# Nanobody Replacements Against a Bacterial Flavodoxin Domain

The surface covered by the nanobody, on a bacterial flavodoxin domain-containing protein, comprised two helices, a strand and several loops, including the C-terminal tail. All structures and outcomes described here were predicted by computation, and none was measured.

Target sequence: MKGAIFFSGKYGSTEQYANWIGEATGLPVFSINNPNADPSEFDYLILGSSIIYFKLSIRKWAEVNLSKLNGRSKILFSVSGAGPSDKLERWVAKSFPTVLLSQMDHVALAGRLDHSKVNWLIKLSLWIGSLFNPDPLASKEERYGFDHVDKDSIKPIIERIGQLMHDVVPVKN

Starting nanobody: QVQLQESGGGLVQAGGSLRLSCAVSGITVSRRAMYWYRQAPGKQRELVAIIKSSGSTVYADSAKGRFTISRDNTKNTVYLQMDNLKPEDTAVYYCNAVYKDGEYWGQGTQVTVSS

Predicted complex (target, then binder):
């Protein structure tokens, strides 16, 4: 079976996770902005999306390309500053047509994408504010929130890709 | 050539159980979502259950707690275990898969629940 990774975003945690998955699996990695990459050529898909202000950045591309994605097993990984939450799962469930959701397995990842998408003036303001915040945890997050990226969090994704690649492995009966 | 064939339907009294089977050829059931639908006379076809490639399951509200979708990857077969059946469960039950742009349906199996 032929698989590929398609991701939305640039200079961020989503691309970093996509590249790590590609290195571990040997799958080709494409930005959704690559005009030469056609998801319909693949049998299963790994979709990577940033979450910025409660929006999945890949959502519109998936809707436009519905016919090219339909009927292919999909693993969606989402990248947000906070990572996994019940609220995030509900937003993902609302973000796609029902047909795509039924073919999609979601894994929530933590990242530092908020830093790559947030206006640099806002970042500077938060950094300056952290210097005067008496709460050491809040101050640290305001200055160093990008530490939430974790390569080990892709292990469930790698495992599932391995199952899709080796679906013809005989089961002895 | 993708083929889906349902079996296991029949007549059963209310409160009874049936197990439907969907034998699949031409595609692998573990590589994609597999669906059970049903259609009662004069009604629209409605979703009953989904089993995703990961093994995760989703149920319609009418099926929750009574029906269980499962699969046997070695037999390439999907099942619908139906317990505590009610007269309103009377319908033709269909197995369904989507593979690339193709949508595939079985011929259906009749389930009739008498009161």
């Amino acid at each position: 079976m032929k698989g590929a990774i398609f991701f939305s975003g640039k200079y961020g945690s989503t691309e970093q996770y996509a590249n790590w998955i590609g290195e571990a699996t040997g799958l080709p990695v494409f930005s959704i902005n690559n005009p030469n990459a056609d998801p319909s050529e693949f049998d299963y898909l790994i979709l990577g999306s940033s979450i910025i202000y409660f929006k999945l950045s890949i959502r519109k591309w998936a809707e436009v390309n519905l016919s090219k994605l339909n009927g292919r097993s999909k693993i969606l990984f989402s990248v947000s500053g906070a990572g996994p939450s019940d609220k995030l799962e509900r937003w993902v469930a609302k973000s796609f047509p029902t047909v795509l959701l039924s073919q999609m397995d979601h894994v929530a990842l933590a990242g530092r994408l908020d830093h790559s998408k947030v206006n640099w003036l806002i970042k500077l303001s938060l950094w300056i504010g952290s210097l005067f915040n008496p709460d050491p945890l809040a101050s640290k997050e305001e200055r160093y929130g990008f530490d939430h990226v974790d390569k080990d969090s892709i292990k469930p994704i790698i495992e599932r890709i391995g199952q899709l690649m080796h679906d013809v492995v005989p089961v002895k009966n | 050539q993708v083929q889906l064939q349902e079996s296991g339907g029949g007549l059963v009294q209310a409160g009874g159980s049936l197990r439907l089977s969907c034998a699949v050829s031409g595609i692998t059931v573990s590589r994609r979502a597999m669906y059970w639908y049903r259609q009662a006379p004069g009604k629209q076809r409605e979703l009953v259950a989904i089993i995703k490639s990961s093994g995760s399951t989703v149920y319609a509200d009418s099926a929750k707690g009574r029906f269980t979708i499962s699969r046997d990857n070695t037999k390439n077969t999907v099942y619908l275990q139906m317990d505590n059946l009610k007269p309103e469960d009377t319908a033709v039950y269909y197995c369904n898969a989507v593979y690339k742009d193709g949508e595939y349906w079985g011929q259906g199996t009749q389930v009739t629940v008498s009161s």

Numbering is sequential along each chain rather than by an antibody scheme. Initially, the binder's CDR1 loop reached target Met1, Ser73, Ser102, Gln103 and Asp167. CDR2 met target Arg160 and the stretch from Leu101 to Asp105, while CDR3 met target Asp43 and Gly71. Each variant was made from, and compared with, the best design so far, called the working design.

## CDR1 and the surrounding loops

S30I replaced a CDR1 serine that hydrogen-bonded to target Asp167. The variant outperformed the start in silico and became the working design. Ile30 lay against target Gln163 and Asp167, while binder Gly26 and Thr28 gained hydrogen bonds to the tail. The larger side chain may have seated CDR1 more favorably.

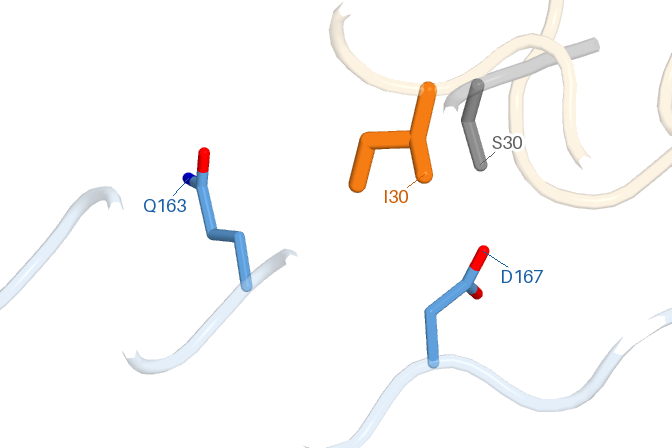
S30I is shown with the old side chain in gray, the new one in orange, and target Gln163 and Asp167 in blue. Only one of the repeated predictions is pictured each time, with dashes for its possible hydrogen bonds; the text counts only contacts that most of the models share.

R32L, S56R, V58I and K100Q spanned all three CDRs. Binder Arg32 and Lys100 had bonded to the backbone of target Gly71, and Lys100 had paired with target Asp43; Ser56 and Val58 had no stable contacts. Predicted affinity fell sharply, and the binder could not be placed reliably. Removing two interacting basic side chains may have contributed, but no replacement was isolated.

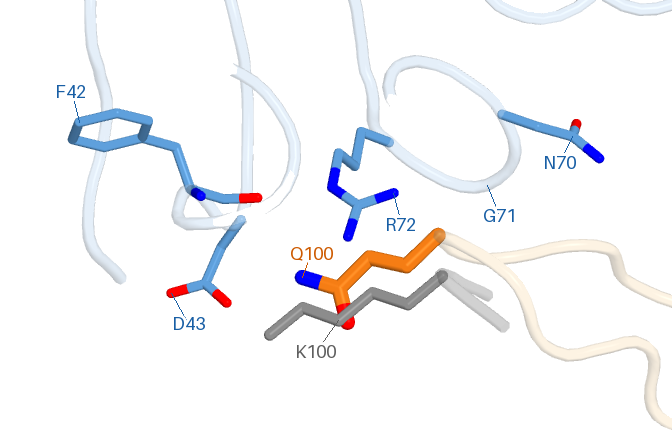
K100Q is overlaid on the earlier pose, beside target Asp43, Gly71 and Arg72.

T28K and R32H altered two CDR1 residues that hydrogen-bonded to target Asp167 and Gly71, respectively. This variant scored below the working design. Both new side chains only grazed the target, and the binder shifted, losing contacts with target Pro170 and Lys172. Either original bond may have helped position the loop.

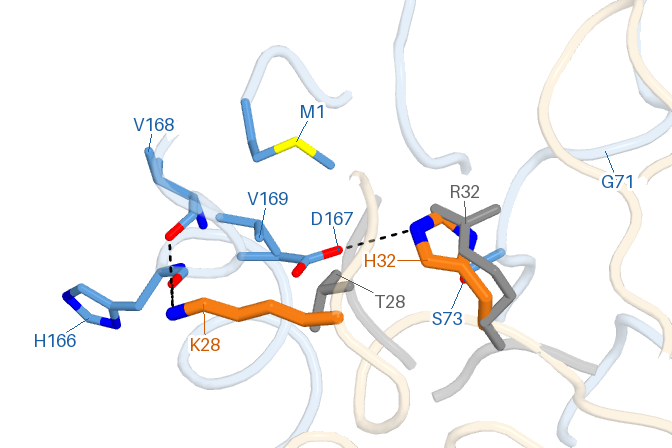
T28K and R32H appear with target Met1, Gly71, Ser73 and Asp167.

## CDR2 at the strand and CDR1 at the tail

S53V and S54N changed adjacent CDR2 serines. Ser53 had hydrogen-bonded to the backbone of target Ser102 and Gln103, and Ser54 had rested against target Asp105. The pair was predicted to impair binding severely. Asn54 still met Asp105 and Val53 kept the main-chain bond, but valine has no hydroxyl for the side-chain bonds, a possible cause of the decline.

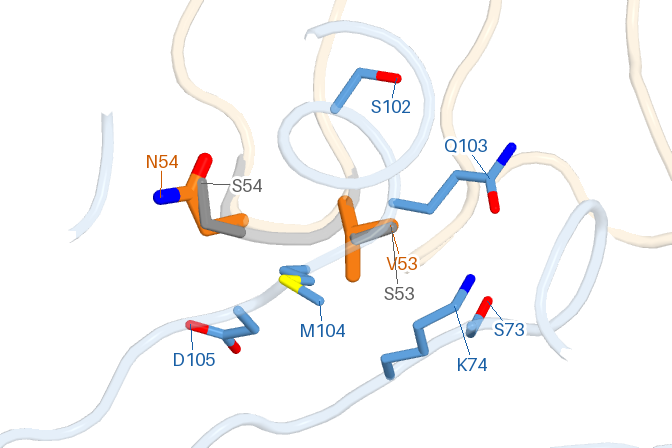
S53V and S54N are drawn with target Ser102, Gln103, Met104 and Asp105.

G26S added a side chain to a CDR1 glycine whose backbone bonded to that of target Pro170. The variant underperformed by a wide margin in silico and gave no dependable pose. Glycine permits backbone angles unfavorable to other residues, which this loop may have needed.

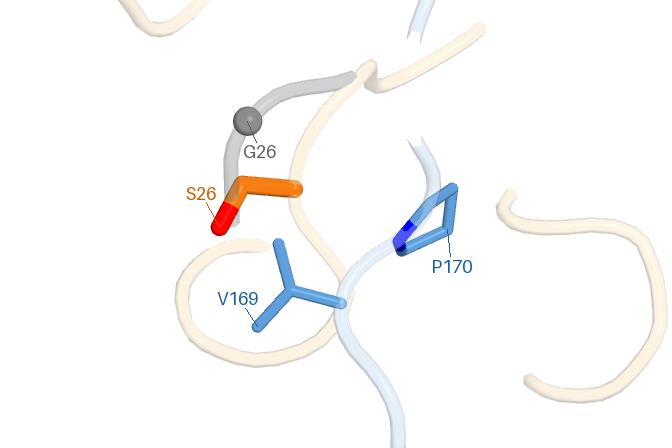
G26S is superimposed on the earlier pose near target Val169 and Pro170.

S53V, made alone, removed the binder hydroxyl that bonded to target Ser102 and Gln103. Predicted affinity fell steeply, and the binding geometry became uncertain. Valine was thus sufficient for a large loss in this background, perhaps because the serine held CDR2 in place.

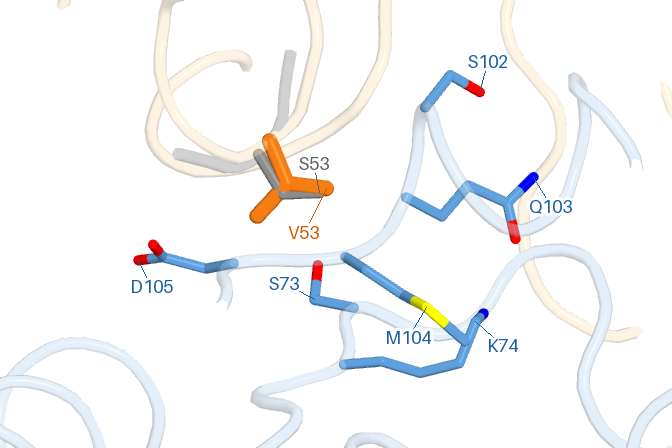
S53V is shown among target Ser73, Ser102, Gln103 and Asp105.

R31N replaced a CDR1 arginine that formed a salt bridge with target Asp105, bonded to Gln163 and lay against Leu164 and the like-charged Arg160. It was predicted to diminish binding. Asn31 kept a backbone bond to target Ser73 and gained a bond to Asp167, which apparently did not make up for the bridge and tail contacts lost from this pose.

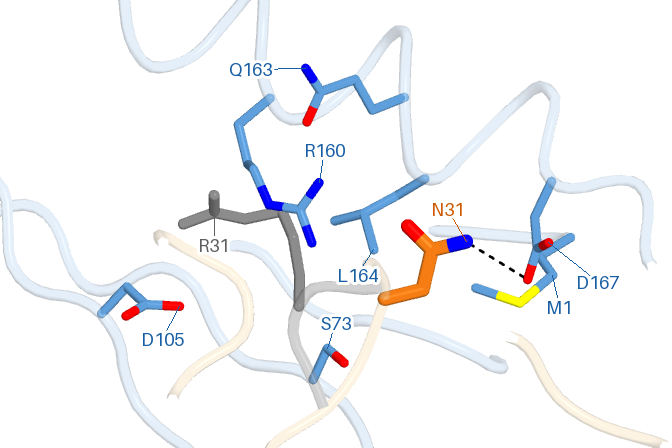
R31N appears with target Ser73, Asp105, Arg160, Leu164 and Asp167.

I50Y and S53V were combined in CDR2, where Ile50 only brushed target Ser102 and Ser53 bonded to the target backbone. The variant scored above the working design, and both replacements were carried forward. Tyr50 packed against Ser102, Val53 made only light contact, and binder Lys52 gained bonds to the backbone of target Leu101 and Met104. Comparison with S53V alone attributed the reversal to Tyr50, whose ring probably gave CDR2 an alternative support.

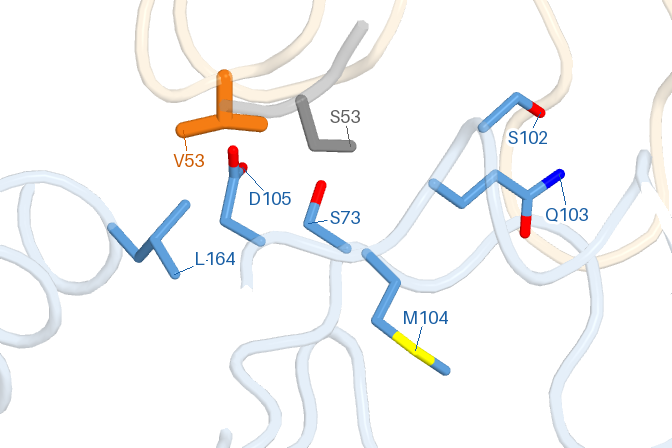
S53V is drawn with target Ser73, Ser102, Asp105 and Leu164.

R31S shortened the CDR1 arginine, which now paired with target Asp167 and contacted Met1, Gln163, Leu164 and His166. Predicted affinity rose, and the replacement was retained. Ser31 hydrogen-bonded to Asp167 and kept the backbone bond to target Ser73, while binder Ser25 and Thr28 gained tail contacts. With arginine no longer bridging to target Asp105, a small polar residue may have fitted better.

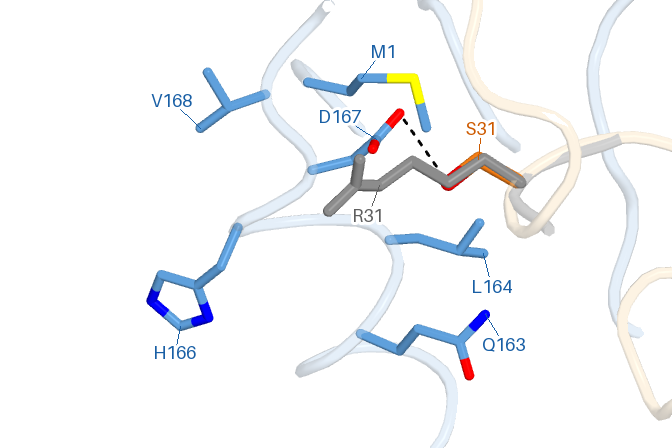
R31S is shown beside target Met1, Leu164, His166 and Asp167.

## The three CDRs across the site

G26K, I27F, V53H and K100R were introduced together. Binder Gly26 and Ile27 had skimmed the tail, Val53 had touched target Arg160, and Lys100 had paired with target Asp43. The variant scored far below the working design. His53 gained bonds to target Lys74 and Asp105, and Arg100 kept the salt bridge but lay near the positive target Arg72. That repulsion, the missing glycine or lost tail contacts could have outweighed the new bonds.

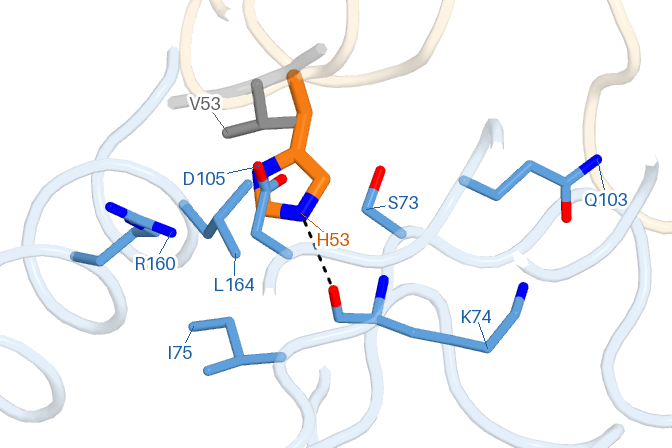
V53H appears with target Ser73, Lys74, Asp105, Arg160 and Leu164.

I30F and S31N in CDR1 accompanied Y99L and E103D in CDR3. Ile30 had contacted target Gln163, and Ser31 target Met1, Ser73 and Asp167; Tyr99 made marginal contact and Glu103 nothing persistent. The combination was predicted to boost binding and became the working design. Phe30 added a backbone bond to Gln163, while Asn31 met target Leu164 and bonded to the His166 backbone. Binder Val53 also settled against Gln163 and Leu164. Closer engagement of this helix plausibly explained the gain, although no single replacement could be credited.

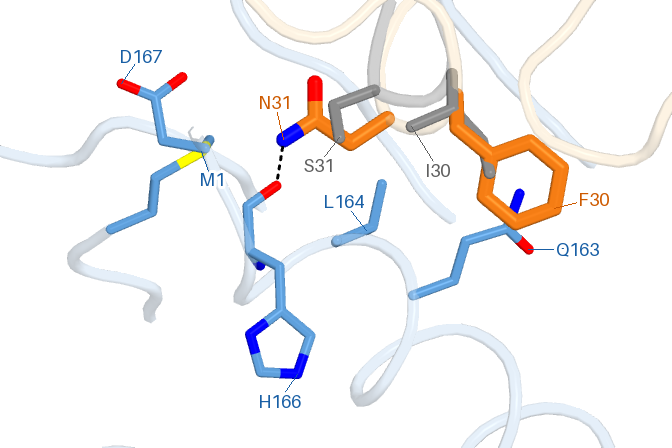
S31N and I30F are drawn with target Gln163, Leu164, His166 and Asp167.

F30Y, N31Y, Y50N and V98L altered the binder's two residues at target Gln163 and Leu164, its ring on target Ser102, and a valine lightly touching target Gly71. The variant greatly underperformed in silico, with no reliable placement. Crowding at binder position 31 and loss of the Tyr50 ring were both possible causes.

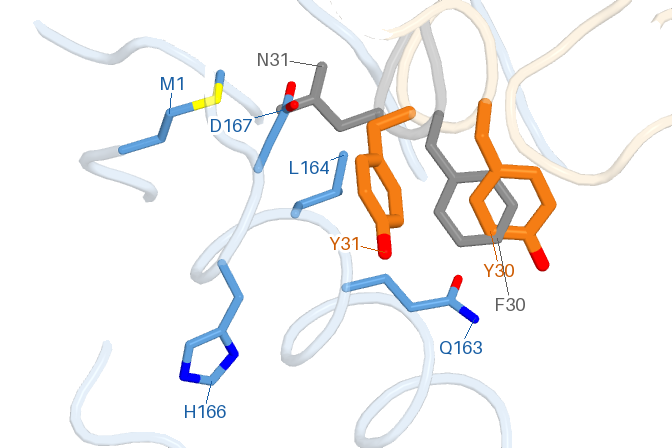
N31Y and F30Y are shown near target Gln163, Leu164 and His166.

V98T and L99N made two CDR3 residues polar, both of which had only brushed the target around Gly71. Predicted affinity was essentially unchanged, and neither was kept. Thr98 rested on Gly71 and binder Lys100 added packing against target Asp43, while Asn99 stayed peripheral. Hydrophobicity at these positions seemed to matter little.

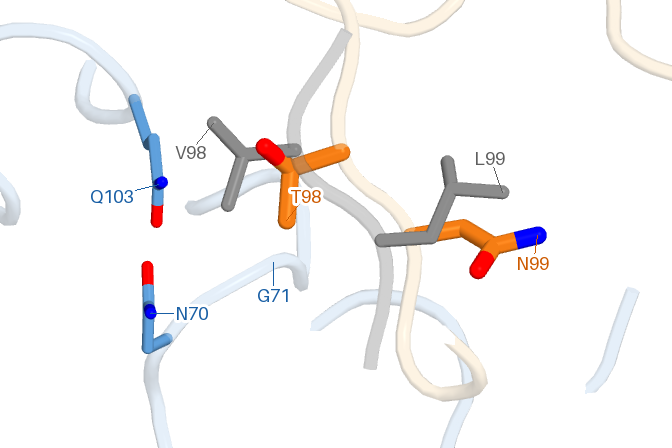
V98T and L99N appear beside target Asn70, Gly71 and Gln103.

## Contacts at the helices and Asp43

F30N removed the CDR1 ring that lay against target Gln163. The variant scored about level with the working design, which kept Phe30. Asn30 preserved the packing and backbone bond and added a side-chain bond to Gln163, suggesting that polar contact could substitute for aromatic surface.

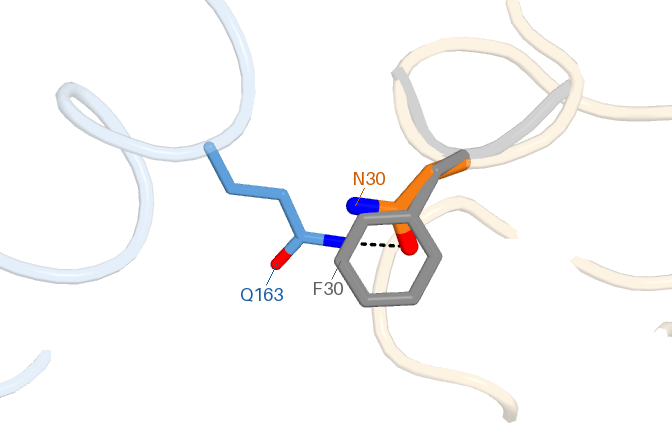
F30N is drawn with target Gln163.

Y35G deleted a CDR1 side chain that both packed against and hydrogen-bonded to target Ser102. It was predicted to impair binding heavily, and no trustworthy pose emerged. Glycine could supply neither interaction and may also have loosened the nanobody's local structure.

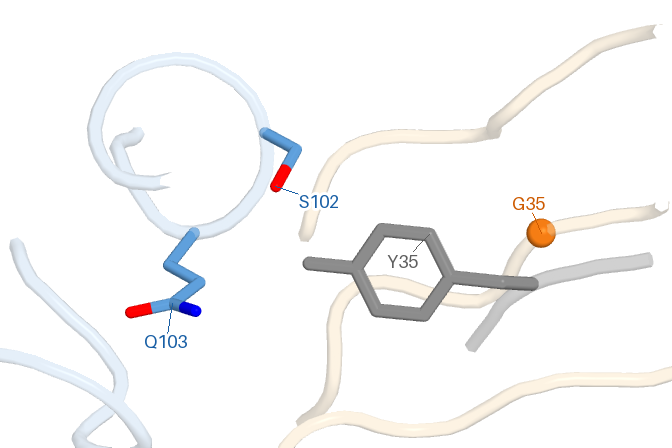
Y35G is shown with target Ser102 and Gln103.

K100N neutralized the CDR3 lysine that paired with target Asp43 and contacted Gly71 and Arg72. Predicted affinity fell. Asn100 preserved the Gly71 backbone bond and the Arg72 contact, leaving the lost salt bridge as the likely cause.

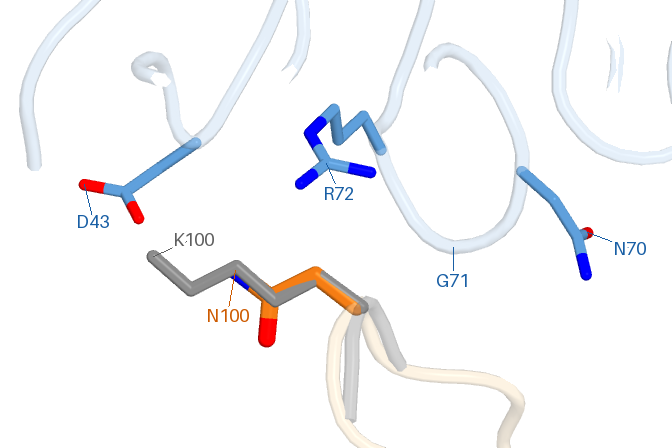
K100N appears with target Asp43, Gly71 and Arg72.

Y50R exchanged the CDR2 ring on target Ser102 for a flexible, charged side chain. The variant scored far below the working design and could not be positioned with confidence. Arginine presumably failed to reproduce the support of the tyrosine ring.

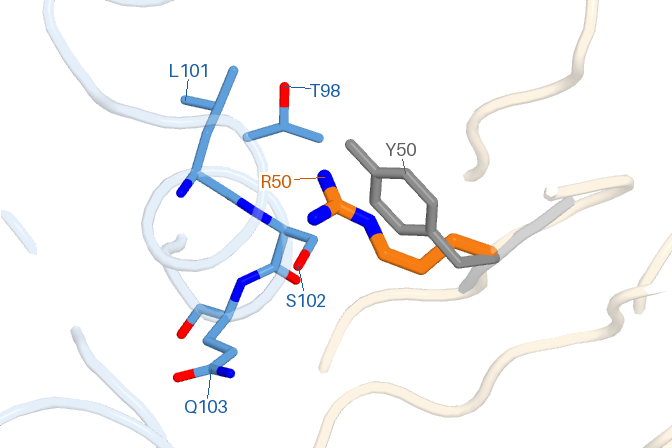
Y50R is laid onto the earlier pose beside target Leu101, Ser102 and Gln103.

## The complete interface

The best design overall carried S30F, R31N, I50Y, S53V, Y99L and E103D relative to the start. It far outperformed the starting nanobody in silico, and its interface was predicted with confidence.

Final nanobody: QVQLQESGGGLVQAGGSLRLSCAVSGITVFNRAMYWYRQAPGKQRELVAYIKVSGSTVYADSAKGRFTISRDNTKNTVYLQMDNLKPEDTAVYYCNAVLKDGDYWGQGTQVTVSS

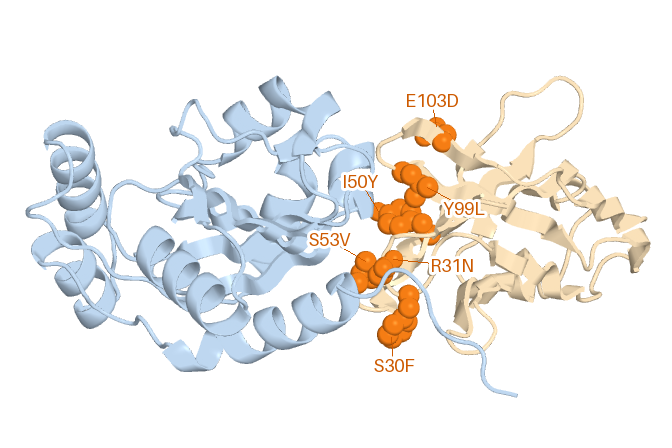
The final complex is shown with the target in pale blue, the binder in pale orange and side chains differing from the start as orange spheres.

The predictions favored tyrosines at binder positions 35 and 50 against target Ser102, and a lysine at position 100 opposite target Asp43. In the favored CDR2, Lys52 bonded to the backbone of target Leu101 and Met104, Ser54 bonded to target Asp105, and Val53 packed against target Gln163 and Leu164. In CDR1, Thr28 bonded to the tail, position 30 accepted either phenylalanine or asparagine against target Gln163, and position 31 suited a compact polar residue once Tyr50 and Val53 were present.

The predictions disfavored serine in place of binder Gly26, removal of either tyrosine ring, loss of the charge at position 100, and valine at position 53 without Tyr50 to accompany it.